Side chains at the interface of a minibinder and a Burkholderiaceae inclusion body protein

The starting design is a helical minibinder of 65 residues that sits against strands and loops of an inclusion body protein from Burkholderiaceae. The structures and binding changes described here all come from computer prediction, not laboratory measurement.

Target sequence, possibly one domain of the protein: MSNYVQYGTNIRISNLYGGEGNPSYLGINTKQTTSITSALDPIGTYKSFSDYVNETQWTIGLVESSGDGSSVYSGDTITLVNASDGGNLALFNSYPPSDSGYPVATTTDTDDALVTINWTIIITTKKSGKDVGLNYEDNIILVANFNTLAGVLDTNGAGNNKPFQYLVTGSRLANRDGGSGTWKVLTVQG

Starting binder sequence: MSLAELDSLSSDEYYRYAKRAIEARAGDPEVARAYRAFKELFLRYNDDEEYFLIVFYRKWFGRRR

A model of the two together, with the target as the first chain:
Amino acid sequence: MSNYVQYGTNIRISNLYGGEGNPSYLGINTKQTTSITSALDPIGTYKSFSDYVNETQWTIGLVESSGDGSSVYSGDTITLVNASDGGNLALFNSYPPSDSGYPVATTTDTDDALVTINWTIIITTKKSGKDVGLNYEDNIILVANFNTLAGVLDTNGAGNNKPFQYLVTGSRLANRDGGSGTWKVLTVQG
Amino acid sequence: MSLAELDSLSSDEYYRYAKRAIEARAGDPEVARAYRAFKELFLRYNDDEEYFLIVFYRKWFGRRR
């Protein structure tokens, strides 16, 4: 019996850059301002979620399902709403992209043509045959939808990013740097 | 064929059905554009072409209204 992740569930999402056994959790910083005009909070990854319990939790929401409308399937269009600020994970095309790609932050703005909160989820874990449902511990990529493809959620940068371990962008280059665009879906219990 | 009926097929039967259905729509510019973009991205992260065809079919044909 399959235990697919359900829409409306809170999840944590870790990045695979940094190697086996070194998870880094996608989250927001509510104590820093962002330079992005319509953004709510900056996004990065945290080495540990223990001090960022709500900041590293995301509610997975349905936009367009390829299945039963309750379970998450590969190819679905989804939203991710942060449990701390209530904002949607968003890619901003209102700014010239850097070499790292497009800015990413949370937003409450759902009507800006230059901002998207819609992500195609693609499961990259090899599964038997026709099994296309999302299980906890699956590896995924997240692709922002302006048209077909705009940017892949990607870690980029280490160093003086306090309190973030890695900065996060919407990369124009798929598979940019070993696992930086690959994420793992986890229960909130970590 | 409905997604429920397709889910009753073996993986190999599903793959073959998805492939034929996609090929039948290859002349539609919107489908062709989506196919190229999704295939290029998908196969860089997962090189299973049969799995890709099933996922693509489900995304673009399975629940279209």

The binder's third helix lays Phe38, Leu41, Phe42 and Tyr45 across a largely hydrophobic target surface that includes Ile122, Ile141 and Val143. Its fourth helix presents Tyr51, Ile54, Val55, Arg58 and Lys59 to the region around target Ser74, Gly75 and Val132. Near the binder's N terminus, Asp7, Leu9, Ser11 and Tyr14 gather around target Lys130. Each mutant is compared with the parent, meaning the best design so far, and every edit is in the binder.

We begin with Lys59→Arg. The lysine lies against target Gly75 and hydrogen bonds to its backbone and to Thr77. The edit is predicted to be tolerated, with no gain, so the parent stays. Arginine still touches Gly75 but bonds to target Thr120 instead, which suggests that one long, positively charged donor can stand in for another.

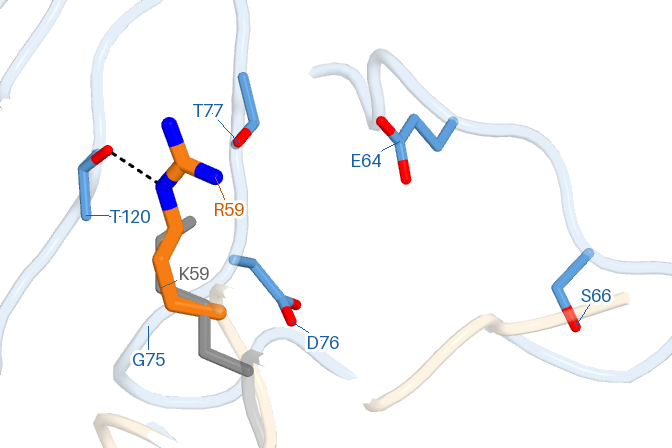
Lys59→Arg near target Gly75, Thr77 and Thr120, with the old side chain in gray, the new in orange and target residues in blue. Only one of the repeated predictions is pictured each time, with dashes for its possible hydrogen bonds; some don't hold up in repeat predictions, and the text doesn't count them.

Ser11→Asp alters a second-helix serine that touches target Gly129 and hydrogen bonds to the backbone of Lys130. Predicted binding is essentially unchanged, and serine is retained. Aspartate keeps the Gly129 contact without the hydrogen bond, so that bond seems to contribute little here.

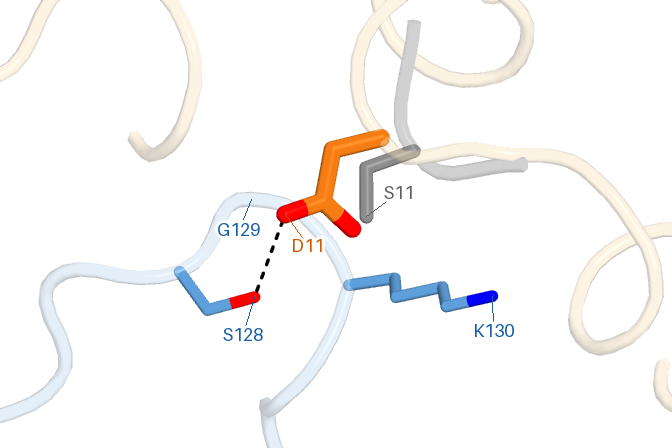
Ser11→Asp beside target Ser128, Gly129 and Lys130.

Val31→Phe enlarges a third-helix residue that has no consistent contact with the target. The edit is predicted to be neutral and is not kept. Phenylalanine does not engage the target either, probably because the position lies outside the interface.

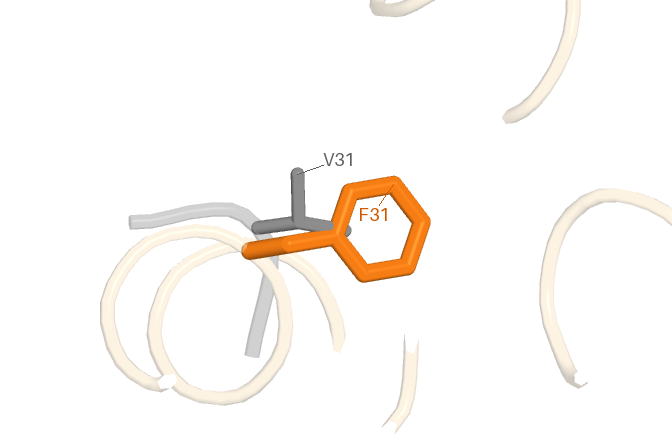
Val31→Phe, with no target residue near enough to be drawn.

In the fourth helix, Val55→His replaces a small branched side chain nestled against target Ser74 and Val132. Predicted binding is far weaker, and valine stays. This mutant cannot be placed reliably on the target, so its contacts are unknown. A larger, more polar ring may simply not fit where valine does.

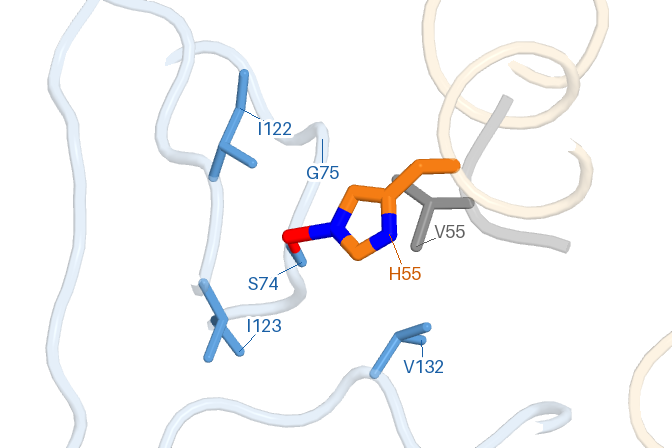
Val55→His among target Ser74, Gly75, Ile122 and Val132.

Lys59→Leu removes the amine that bonds to target Thr77 and the Gly75 backbone. This is predicted to be damaging, and the edit is dropped. No trustworthy arrangement of the complex emerges, but leucine is shorter and its side chain cannot donate hydrogen bonds, which plausibly separates it from lysine and arginine.

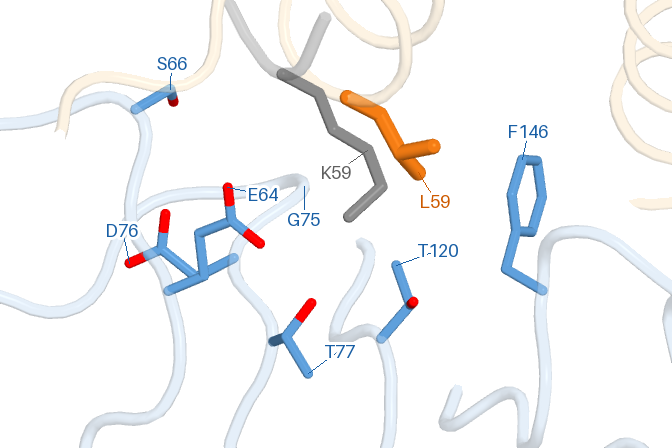
Lys59→Leu with target Gly75, Asp76, Thr77 and Thr120.

Tyr51→Asn puts a small amide in place of a fourth-helix ring that touches target Val132. Predicted binding is far stronger, and this mutant becomes the parent. Asparagine settles against target Lys127 and Ser128 and hydrogen bonds to the backbone of Gly129 and Asp131. Elsewhere, binder Asn46 gains a bond to the backbone of target Ile123 and binder Ile54 meets Gly129, although binder Tyr45 loses its bond to target Asn175. Loops often expose backbone groups that need polar partners, and a short amide probably satisfies these while letting the loop come closer.

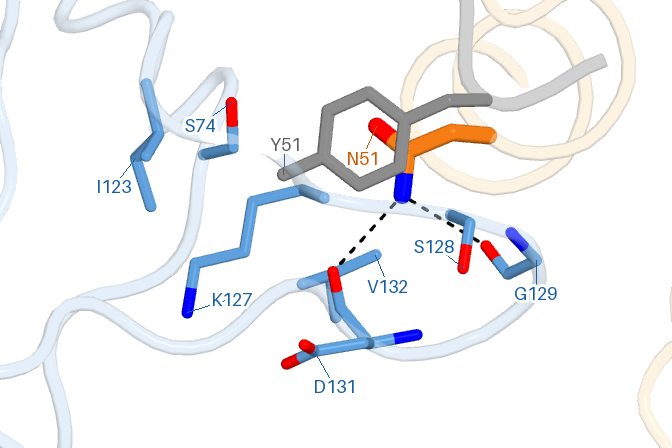
Tyr51→Asn beside target Lys127, Ser128, Gly129, Asp131 and Val132.

With Asn51 in place, Tyr45→Leu changes a ring that spans target Thr124, Ile141 and Ala174. The edit is predicted to be severely damaging and is discarded. Leucine reaches only Ile141, and the bond from binder Asn46 to target Ile123 disappears. Hydrophobic character alone appears insufficient where tyrosine's length and broad face bridge separate parts of the target.

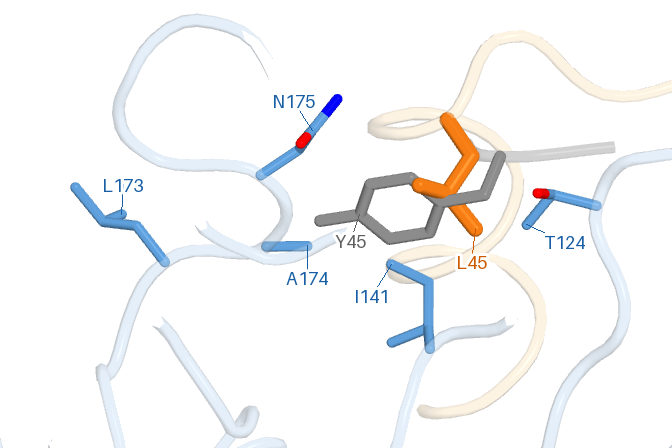
Tyr45→Leu with target Thr124, Ile141, Ala174 and Asn175.

Lys59→Tyr brings an aromatic ring to the position that bonds with target Gly75 and Thr77. Predicted binding weakens, so lysine remains. Tyrosine rests against target Gly75 and Thr120 but hydrogen bonds to neither, and binder Leu41 and Tyr45 each lose some contact. As with leucine, the likely lesson is that bulk cannot replace a flexible, charged donor.

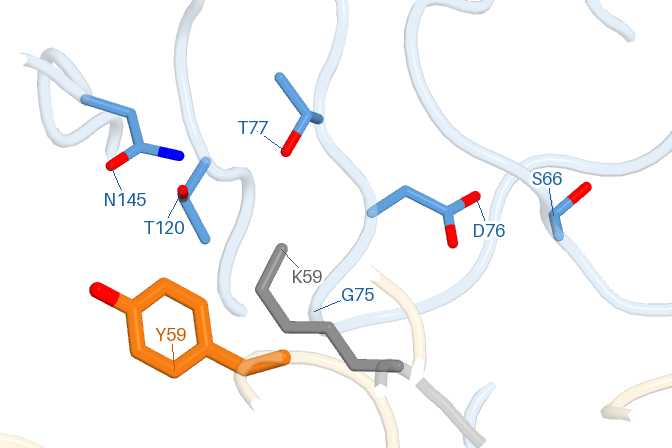
Lys59→Tyr near target Gly75, Thr77 and Thr120.

Next door, Arg58→Leu shortens a side chain that lies along target Ser66 and Val132. The edit is predicted to be damaging, and the parent stands. Leucine touches target Tyr73 instead, while binder Arg63 loses its salt bridge to target Glu64. Arginine's reach and polar tip may be what holds this end of the helix against the Ser66 loop.

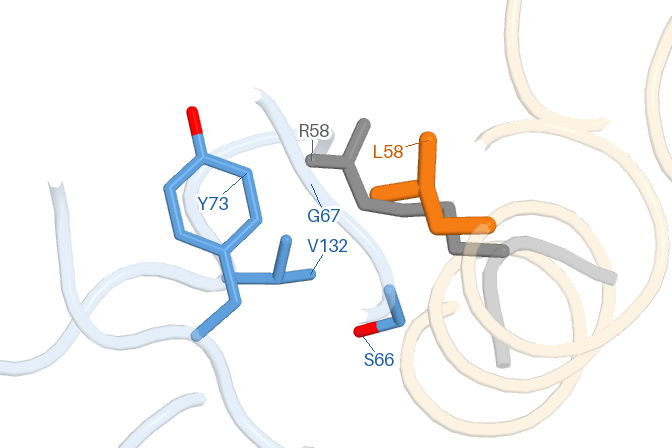
Arg58→Leu among target Ser66, Gly67, Tyr73 and Val132.

Phe42→Trp enlarges a third-helix ring that rests on target Ile122. Binding is predicted to be much weaker, and phenylalanine is kept. Tryptophan still meets Ile122, but binder Asn46 and Asn51 lose their bonds to target Ile123 and Asp131, respectively. The extra bulk probably shifts the binder enough to disturb the nearby backbone pairing.

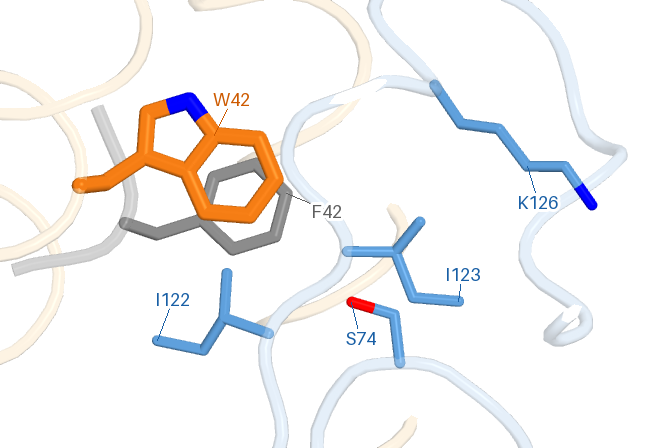
Phe42→Trp with target Ser74, Ile122, Ile123 and Lys126.

Val55→Tyr returns to the valine that sits against target Ser74 and Val132. This edit is predicted to be highly damaging and is set aside. The modelled complex is too uncertain for its contacts to be read. Taken with histidine, the result suggests a space too tight for a ring.

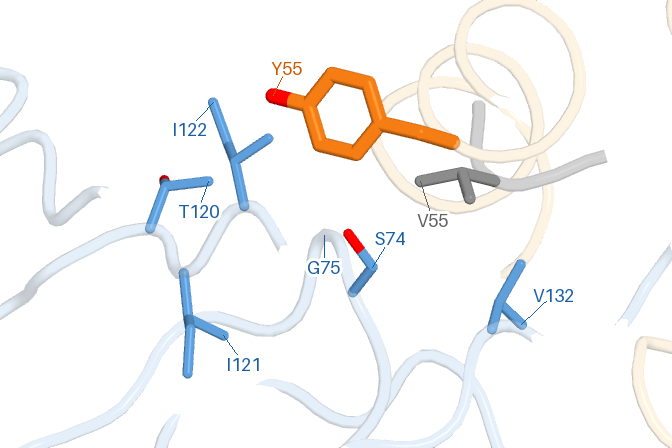
Val55→Tyr near target Ser74, Gly75, Ile122 and Val132.

Arg58→Ala cuts the side chain touching target Ser66 and Val132 down to a methyl group. Predicted binding falls steeply, and arginine stays. Alanine makes no lasting contact with the target. Binder Lys59 gains a salt bridge to target Glu64, but binder Ser11 and Asn51 lose their bonds to the target backbone from Gly129 to Asp131. The arginine may therefore help position the binder beyond its own immediate contacts.

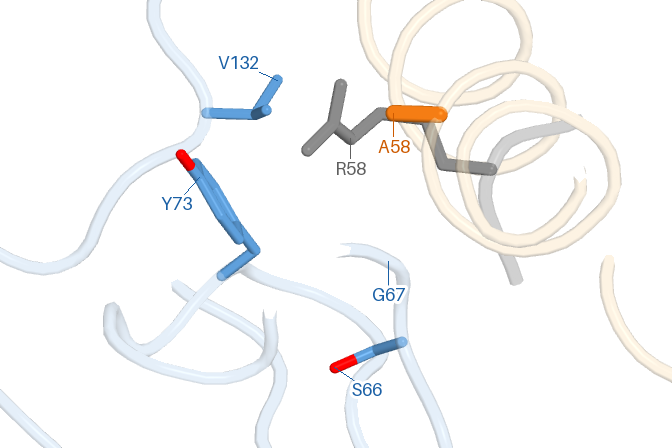
Arg58→Ala with target Ser66, Gly67, Tyr73 and Val132.

Arg58→Tyr offers a large ring to arginine's partners, target Ser66 and Val132. The result is far weaker predicted binding, and the edit is not adopted. Tyrosine preserves both contacts, so these alone do not explain the loss. Bonds from binder Asn51 to target Asp131 and from binder Lys59 to target Thr77 vanish, hinting that arginine's flexibility or charge matters as well as its size.

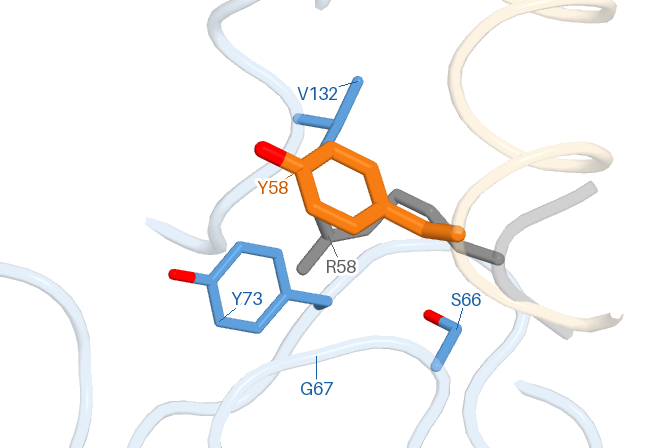
Arg58→Tyr beside target Ser66, Gly67, Tyr73 and Val132.

Leu9→Tyr changes a loop residue whose backbone hydrogen bonds to target Lys130. The edit is predicted to be tolerated but brings no advantage, so leucine remains. The bond survives, as one might expect of a main-chain interaction that depends little on the side chain.

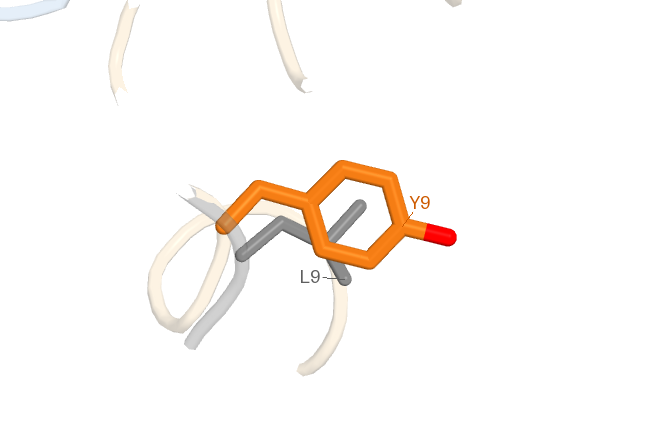
Leu9→Tyr, with no target residue close enough to appear.

Arg58→Ile places a branched hydrophobic residue where arginine meets target Ser66 and Val132. It is predicted to be strongly damaging, leaving the parent as it is. Isoleucine touches target Ser66 and Tyr73 but misses Val132, and binder Lys59 no longer lies against target Gly75. Like the other replacements here, it lacks the combination of length, flexibility and charge that the site seems to favor.

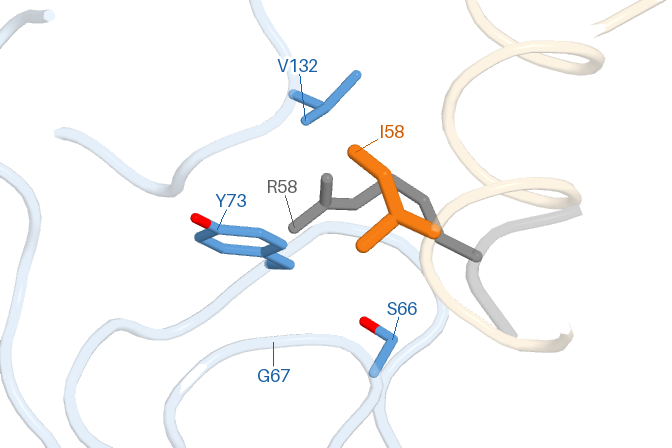
Arg58→Ile near target Ser66, Gly67, Tyr73 and Val132.

Leu41→Ile moves the branch point of a third-helix side chain that touches target Ile122 and Val143 in the parent. The edit is predicted to be advantageous and is carried forward. Isoleucine leans on target Phe146 instead, while contacts from binder Ser11 to target Gly129 and from binder Asn51 to target Lys127 lapse. Size and hydrophobicity hardly change, so a better fit of shape is the likely reason, though the contacts do not settle it.

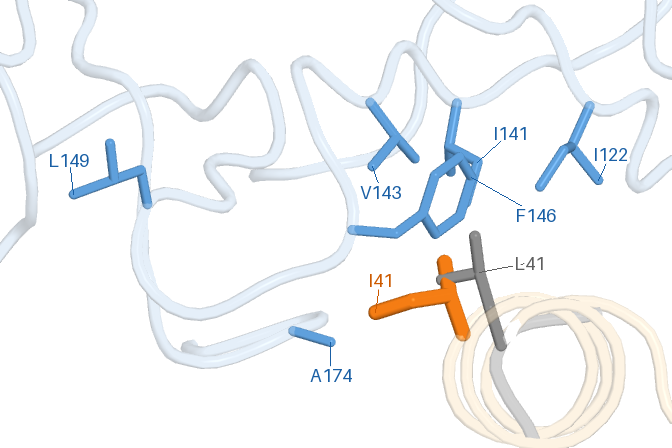
Leu41→Ile among target Ile122, Ile141, Val143 and Phe146.

The best design overall is Leu41→Ile/Tyr51→Asn. Its predicted binding is far stronger than that of the starting design, and its interface is modelled with confidence.

Final binder sequence: MSLAELDSLSSDEYYRYAKRAIEARAGDPEVARAYRAFKEIFLRYNDDEENFLIVFYRKWFGRRR

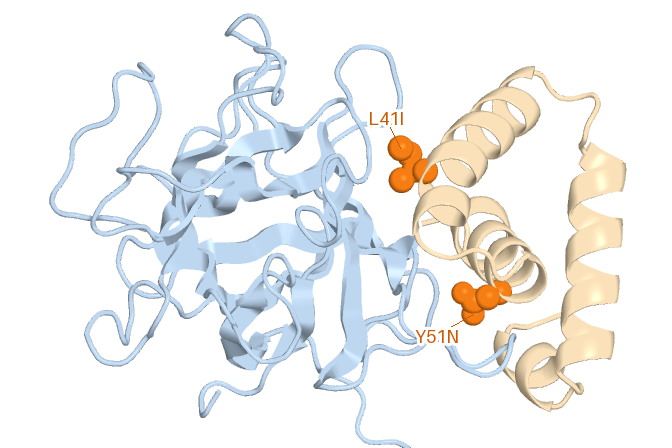
The final complex, with the target in pale blue, the binder in pale orange and the side chains of Leu41→Ile/Tyr51→Asn as orange spheres.

Against this target, the predictions favor a closely fitted hydrophobic patch bordered by hydrogen bonds to the target's backbone. Binder Phe38 and Phe42 cover target Ile122, binder Ile41 joins Phe38 against target Phe146, and binder Tyr45 stretches from target Thr124 and Ile141 to Ala174 and Asn175. Shape appears decisive: isoleucine is preferred to leucine at position 41, while tryptophan at 42 and leucine at 45 are best avoided.

Along the target loop from Lys127 to Val132, the predictions favor a small polar side chain at binder position 51, where asparagine gives the largest gain and still bonds to the backbone of target Gly129 in the final design. Binder position 55 is best kept small, with valine rather than a ring. Position 58 calls for arginine over the small, aliphatic and aromatic alternatives tried, and position 59 for a long, positive donor, either lysine or arginine, rather than leucine or tyrosine. Positions 9, 11 and 31 each accept the one substitution tried, without improving predicted binding.